The target is a C-type lectin domain-containing protein from Decapoda.

Target sequence: MNGSSGYLLILVLFVASAGKCQSQDAYQPQYHCPPNFIRLGNSCYYFSTDMNSWHSAHFACRALNSQLAALETLWEDQTLRNYMNKPQFAPLNRWVGGIYNWSRRQWTWGSSASDMSYSGFLTPQFPRSSRWHCLFLSPVINYRWNHDLCTQFMHYLCEAPLIRIPDPNEIVVAVNTNL

Starting minibinder sequence: KKKARQFSLEEMRELRKAHEKLEKEKAAVLAKDGKSKKGKKEAAKIEEKIDKLFAPHDKAMEEIQEE

The predicted pose of the binder on its target:
Amino acid sequence: MNGSSGYLLILVLFVASAGKCQSQDAYQPQYHCPPNFIRLGNSCYYFSTDMNSWHSAHFACRALNSQLAALETLWEDQTLRNYMNKPQFAPLNRWVGGIYNWSRRQWTWGSSASDMSYSGFLTPQFPRSSRWHCLFLSPVINYRWNHDLCTQFMHYLCEAPLIRIPDPNEIVVAVNTNL
Amino acid sequence: KKKARQFSLEEMRELRKAHEKLEKEKAAVLAKDGKSKKGKKEAAKIEEKIDKLFAPHDKAMEEIQEE
Repeated sequence: MNGSSGYLLILVLFVASAGKCQSQDAYQPQYHCPPNFIRLGNSCYYFSTDMNSWHSAHFACRALNSQLAALETLWEDQTLRNYMNKPQFAPLNRWVGGIYNWSRRQWTWGSSASDMSYSGFLTPQFPRSSRWHCLFLSPVINYRWNHDLCTQFMHYLCEAPLIRIPDPNEIVVAVNTNL
Repeated sequence: KKKARQFSLEEMRELRKAHEKLEKEKAAVLAKDGKSKKGKKEAAKIEEKIDKLFAPHDKAMEEIQEE
């Protein structure tokens, strides 16, 4: 009954050919981060090596085509906390984009002026004075949210969106039309 | 777009240093004469100096909030 041996050889060859057909013929969308940004989840983050006031950090992030990070969900907050808790990293205070808006008496994301629906404070917090207070991640309280005078010097965290890598077919068509 | 003033590290360090000095002066006045009318008036004058010290920074923060 040698037909099973011949069929096995034929089946192996067809499977190998089918394997070649399933090799990467279909484009899968790919994303990357800007230089010096790290992808965490669905966003790109720059962990500064320098310290600044919140105001100066705001413009430093904008110079990188980004903004001070807005932590809009528990998942984003937790993802950053887990990353910063890795043992190779020094425990550093880091500015994020939150500012206390005195006319609205609430925390807002300063770069977009949007309200905060998610709060990462352990307990409700608001400043007791008319001085500007800004939001930072505090390693002393396990990178939960805290606030201080915006003039304090801290490291800071910028956020930028993922950059889509163009489909290779789109690139070839554009080059041919220009040539 | 908006030309919110930017501050050098040196400017910010000088602001922080001057603020710390004024807060110490205010605390000393309040510790010595904090319940008296004279001591409260002195503390209020120091607070006015602190307000003036912060005025350029506070304006720049307002400008960021407007954008």

All the structures and binding effects described here are computed predictions, not measurements.

## Mutant 1: p.Arg16Lys + p.His57Tyr

In the starting design, our first parent, binder Arg16 hydrogen-bonds to target Gln152 and rests against target Phe153, while binder His57 touches target Thr151. In this mutant, predicted recognition of the target is poorer than in the parent.

Lys16 keeps only the hydrogen bond, and Tyr57 adds target His55. Binder Ala4, Leu15 and Gln65 also lose contacts, so the cost may be spread across the interface.

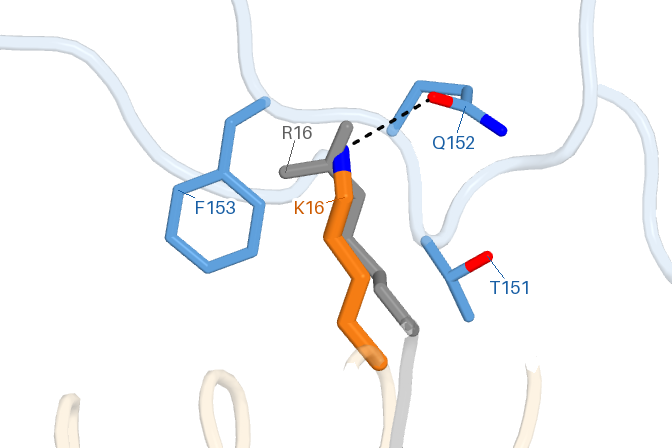
p.Arg16Lys beside target Thr151, Gln152 and Phe153, with the old side chain gray, the new one orange and the target's residues blue. Throughout, dashed lines are the polar contacts of just the one model drawn; some don't hold up in repeat predictions, and the text doesn't count them.

## Mutant 2: p.Leu9Tyr + p.Arg16Glu

Binder Leu9 and Arg16 share target Phe153, and Arg16 also bonds to target Gln152. Versus the parent, this pair is predicted to bind about equally well, and it is not kept.

Tyr9 still meets Phe153, Glu16 only grazes its partners, and binder Gln65 settles against target Asn101. Arginine's hydrogen bond looks dispensable, at least in this combination.

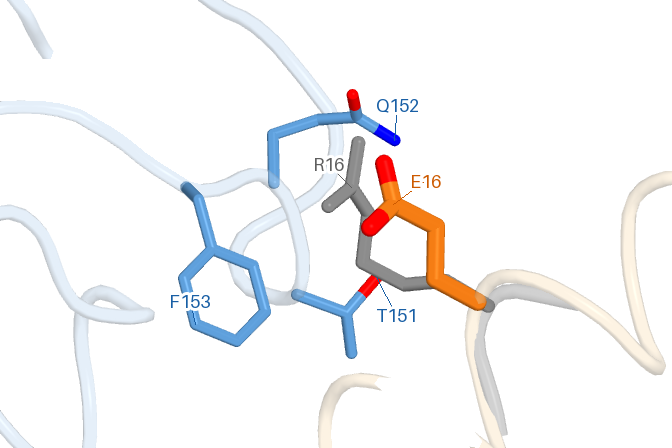
p.Arg16Glu beside target Thr151, Gln152 and Phe153.

## Mutant 3: p.Phe7Leu + p.Arg16Lys

Binder Phe7, in the opening loop, lies against target His55 and makes a backbone hydrogen bond to target Ser56. Arg16 holds target Gln152 and Phe153. Should these mutations be adopted, the target is expected to be held far more weakly.

No reliable bound arrangement emerges. Losing the aromatic ring is a plausible cause, though Lys16 may contribute.

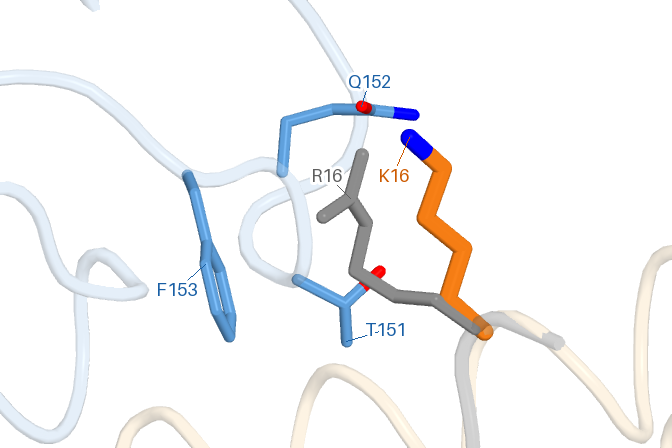
p.Arg16Lys laid onto the parent's pose, near target Thr151, Gln152 and Phe153.

## Mutant 4: p.Arg13Met + p.Ile50Val

Arg13, in the binder's first helix, leans on target Phe153, while Ile50, in the second, just brushes target Arg131. With these mutations, the modelled complex stays about as stable as before, and the parent stands.

Met13 and Val50 reproduce those contacts, suggesting that Phe153 needs no positive charge from position 13.

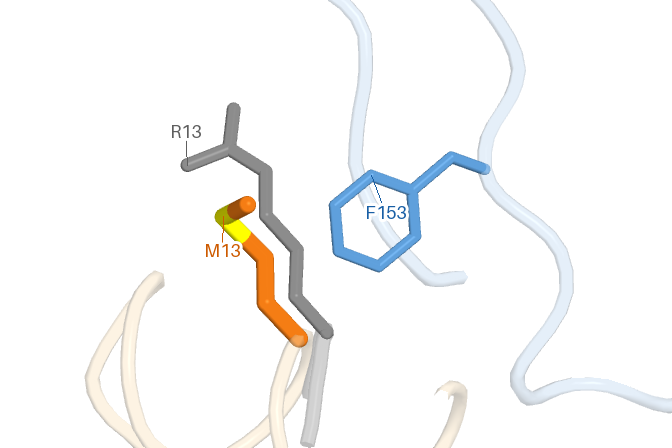
p.Arg13Met next to target Phe153.

## Mutant 5: p.Arg13Leu + p.Glu62Asp

Binder Arg13 touches target Phe153, and Glu62, in the second helix, lies against target Trp132. My guess from the prediction is that this pair greatly weakens binding.

The mutant cannot be placed with confidence. Since position 13 accepts methionine, suspicion falls on Asp62, which is shorter than glutamate and less suited to a helix.

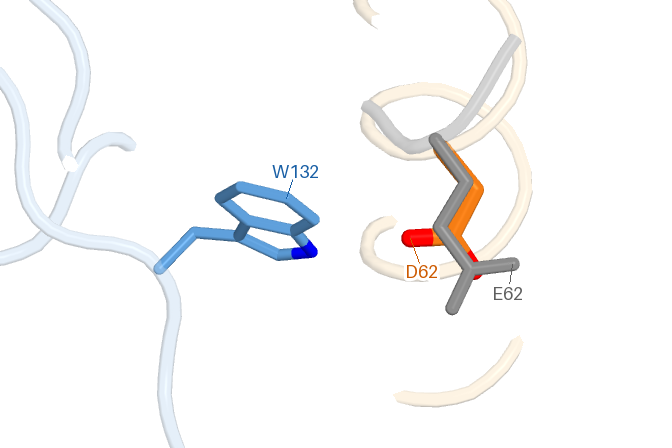
p.Glu62Asp next to target Trp132.

## Mutant 6: p.Ala4Val + p.Phe54Leu

Ala4, in the binder's opening loop, meets target Phe59, and Phe54, in its second helix, spans target Arg131 and Thr151. Seemingly, this mutant's predicted affinity is higher than the parent's, so it becomes the new parent.

Val4 stays on Phe59, and Leu54 keeps only Arg131. Binder Leu15 leaves Thr151, and binder Gln65 loses its hydrogen bond to target Asn101. Valine may cover the aromatic ring better, but the contacts alone do not explain the gain.

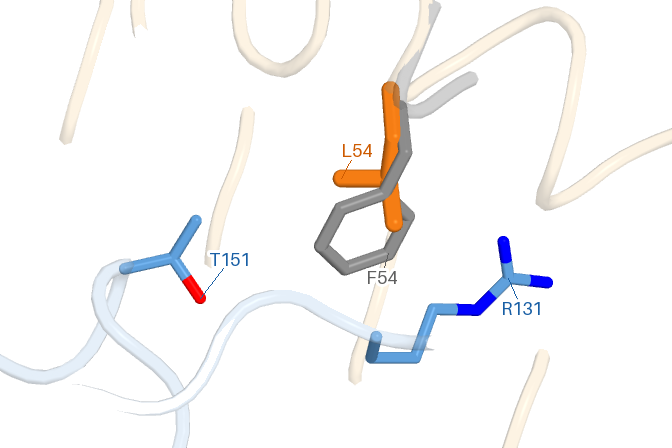
p.Phe54Leu with target Arg131 and Thr151.

## Mutant 7: p.Gln65Ala + p.Glu67Gln

At the binder's far end, Gln65 sits against target Ile99 and Trp132, and Glu67 forms a salt bridge with target Arg62. In this mutant, computed recognition of the target is far poorer than in the parent.

There is no dependable pose to inspect. Alanine removes most of a packing side chain and glutamine removes a charge, and the two losses may compound.

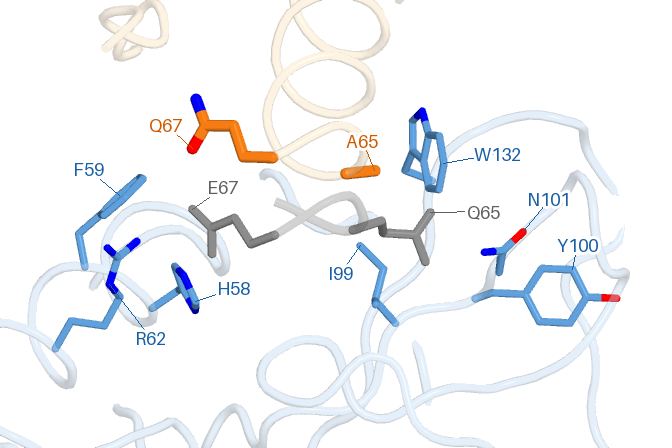
p.Gln65Ala + p.Glu67Gln among target residues including Arg62, Ile99, Asn101 and Trp132.

## Mutant 8: p.Gln6His + p.Glu67Asp

Binder loop residue Gln6 touches target Phe59, while Glu67 pairs with target Arg62. Versus the parent, this mutant is predicted to bind much worse.

His6 still meets Phe59, but Asp67 finds no lasting partner. The shorter acid may fall short of Arg62, although a poorer fit of histidine in the loop could matter as much or more.

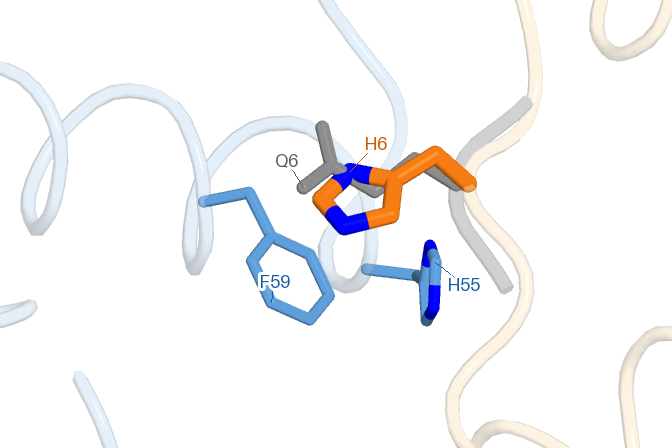
p.Gln6His beside target His55 and Phe59.

## Mutant 9: p.Phe7Leu + p.Ile64Lys

Binder Phe7 touches target His55, and Ile64, in the second helix, nestles among target Trp54, His55, His58 and Phe59. Should this pair be adopted, the expected hold on the target will be far weaker.

No trustworthy complex emerges. Burying lysine's charge among those rings is probably costly, and the loss of Phe7 may add to that.

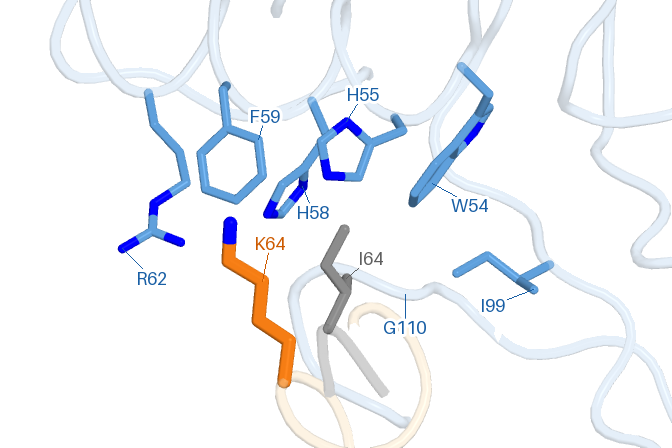
p.Ile64Lys laid onto the parent's pose, near target Trp54, His55, His58 and Phe59.

## Mutant 10: p.His57Phe + p.Ala60Ser

In the binder's second helix, His57 contacts target Thr151, and Ala60 hardly reaches target His55. Owing to these mutations, the modelled complex strengthens, and both are carried forward.

Phe57 spans target His55, Cys150 and Thr151, while Ser60 both touches and hydrogen-bonds to His55. Thr151 also trades binder Met12 for Arg16. Fuller engagement of His55 likely helps, but neither mutation earns sole credit, since Tyr57 also reaches it in mutant 1.

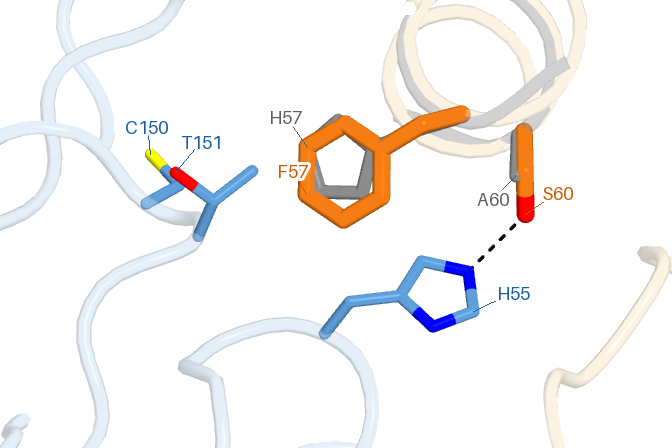
p.His57Phe + p.Ala60Ser with target His55, Cys150 and Thr151.

## Mutant 11: p.Phe7Leu + p.Ile64Val

Binder Phe7 still rests on target His55, and Ile64 on target Trp54, His55, His58 and Phe59. My reading of the prediction is that this pair sharply weakens binding.

The binder's placement is uncertain. Valine may underfill the aromatic patch, but every mutant carrying Leu7 has fared badly, making it the common suspect.

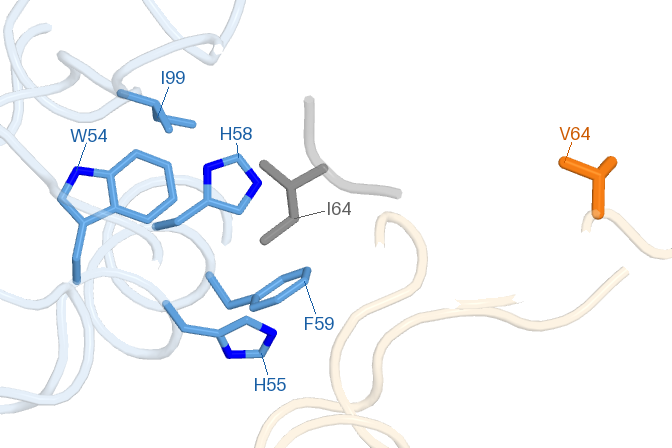
p.Ile64Val laid onto the parent's pose, near target Trp54, His55, His58 and Phe59.

## Mutant 12: p.Gln6Glu + p.Arg16Lys

Binder Gln6 meets target Phe59, and Arg16 now lies along target Thr151, Gln152 and Phe153. The mutant's computed affinity seems about the same as that of the parent, which stays.

Glu6 keeps Phe59, and Lys16 keeps Gln152 and Phe153. Gains at binder Met12 and Gln65 may offset losses at binder His19, Ile50 and Ser60. Lysine's acceptance here suggests that its companion mutations matter more in mutants 1 and 3.

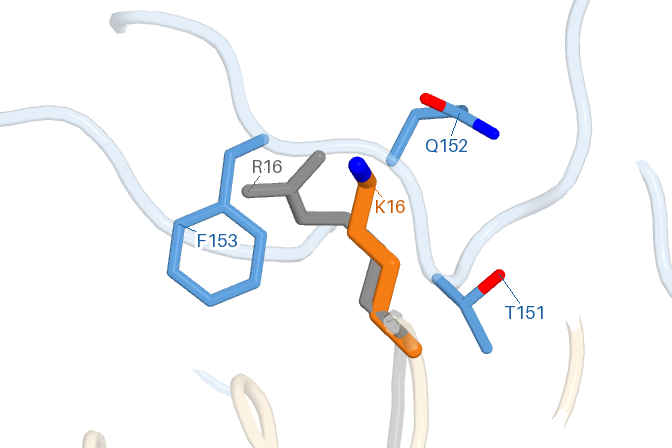
p.Arg16Lys beside target Thr151, Gln152 and Phe153.

## Mutant 13: p.Arg13Ile + p.Glu48Ala

Binder Arg13 touches target Phe153, whereas Glu48, in the second helix, has no consistent target partner. In this mutant, predicted recognition roughly equals the parent's, and neither mutation is kept.

Ile13 maintains the contact and Ala48 stays out of the interface, which probably explains why so little changes.

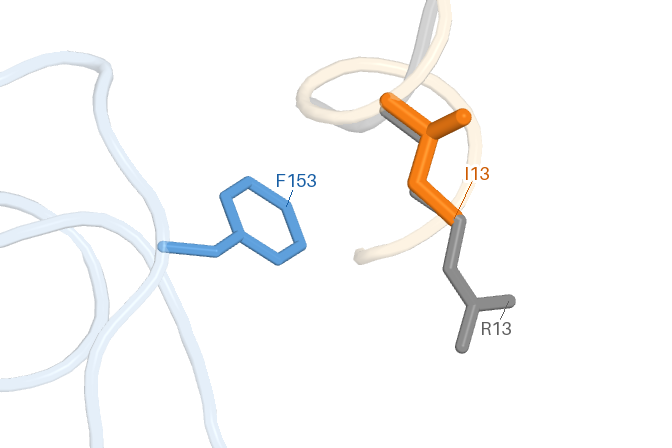
p.Arg13Ile next to target Phe153.

## Mutant 14: p.Val4Leu + p.Glu67His

Binder Val4 sits on target Phe59, and Glu67 bridges to target Arg62. Versus the parent, this pair is expected to bind about equally well, so the parent remains.

Leu4 keeps Phe59, His67 makes no stable contact, and binder Leu54 leaves target Arg131. Unless leucine compensates, the salt bridge appears optional, pointing toward Ala65 and His6 as the trouble in mutants 7 and 8.

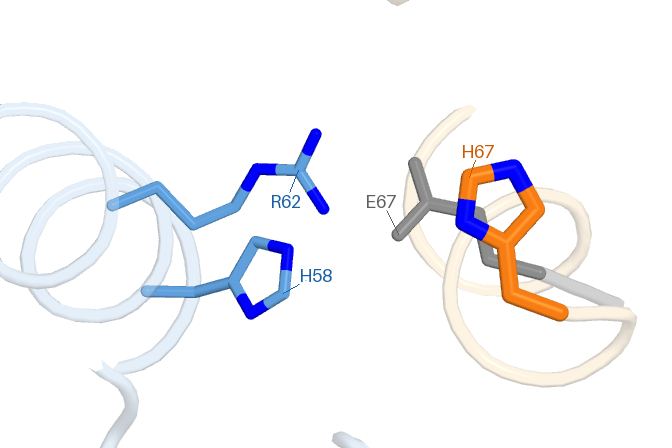
p.Glu67His near target His58 and Arg62.

## Mutant 15: p.Leu9Met + p.Arg13Pro

Binder Leu9, in the loop, and Arg13, early in the first helix, both touch target Phe153. With these mutations adopted, the target is predicted to be held more tightly, and the mutant becomes the parent.

Pro13 keeps Phe153, while Met9 has no persistent contact. Binder His19 gains packing against target Thr151, as does binder Glu23 against target Leu149. Meanwhile, binder Arg16 releases Thr151 and binder Leu54 releases target Arg131. Proline's constrained backbone may reposition the helix, though its effect is not isolated.

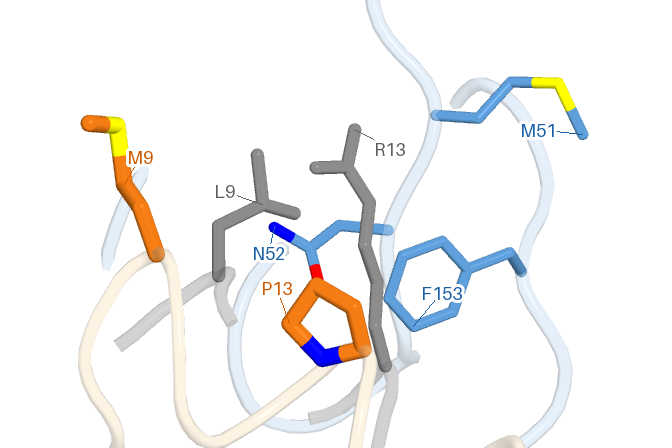
p.Leu9Met + p.Arg13Pro near target Met51, Asn52 and Phe153.

## Mutant 16: p.Leu54Gln + p.Gln65Trp

Binder Leu54 now only skims target Arg131 and Thr151, while Gln65 fits against target Ile99, Asn101 and Trp132. Owing to this pair, the modelled complex weakens greatly, and the parent is retained.

Gln54 reaches Arg131, and Trp65 adds target Arg104, Gln106 and Thr108. Yet binder His19 loses target Leu149 and Thr151, hydrogen bond included. The bulky ring may gain local contact at the expense of the overall fit.

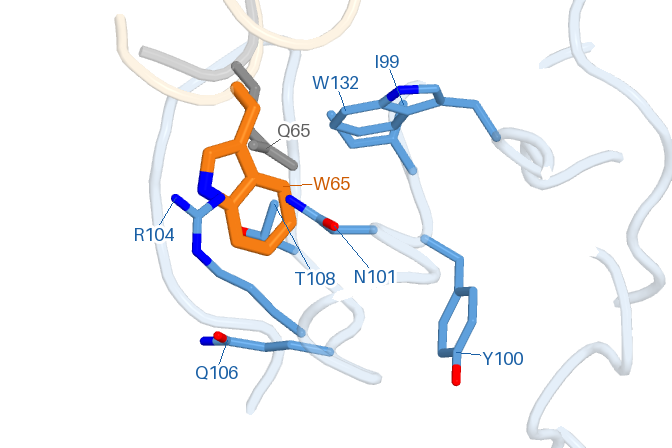
p.Gln65Trp among target residues including Ile99, Asn101, Arg104 and Trp132.

## What this target wants from a binder

The best design is mutant 15, which carries p.Ala4Val + p.Leu9Met + p.Arg13Pro + p.Phe54Leu + p.His57Phe + p.Ala60Ser. It is predicted to bind far better than the starting design, with a confidently modelled interface.

Final sequence: KKKVRQFSMEEMPELRKAHEKLEKEKAAVLAKDGKSKKGKKEAAKIEEKIDKLLAPFDKSMEEIQEE

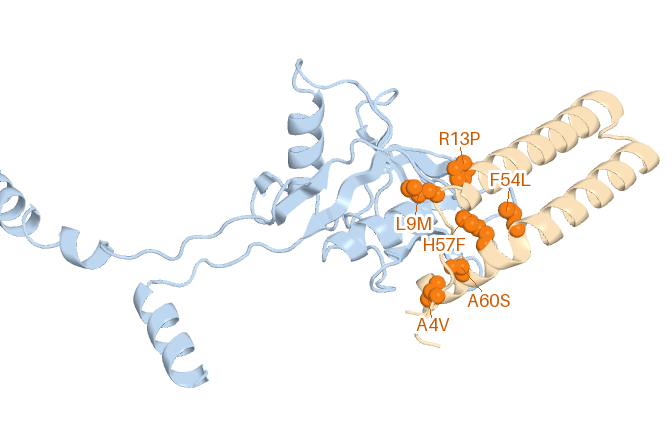
The final complex, with the target pale blue, the binder pale orange and the side chains that differ from the start as orange spheres.

The predictions favor a largely nonpolar cover for target Trp54, His55, His58 and Phe59. The binder supplies it through aromatic Phe7 and Phe57 and aliphatic Val4, Met61 and Ile64, with hydrogen bonds to His55 from small, polar Ser60 and the Arg5 backbone.

Along target Leu149 to Phe153, the favored design packs with Met12, Pro13 and Arg16 and forms hydrogen bonds through His19 and Glu20. Positions 13 and 16 accept varied side chains. The binder's acidic Glu47, Asp51 and Asp58 pair with target Arg131, though no mutant tests them, and its mid-sized Gln65 fits beside target Ile99 and Trp132.

The predictions argue against binder Leu7, His6, Asp62, lysine or valine at 64, and alanine or tryptophan at 65. Each appears only alongside another mutation, so these warnings remain inferences. They also caution against adding contacts in one spot at the cost of those across the rest of the interface.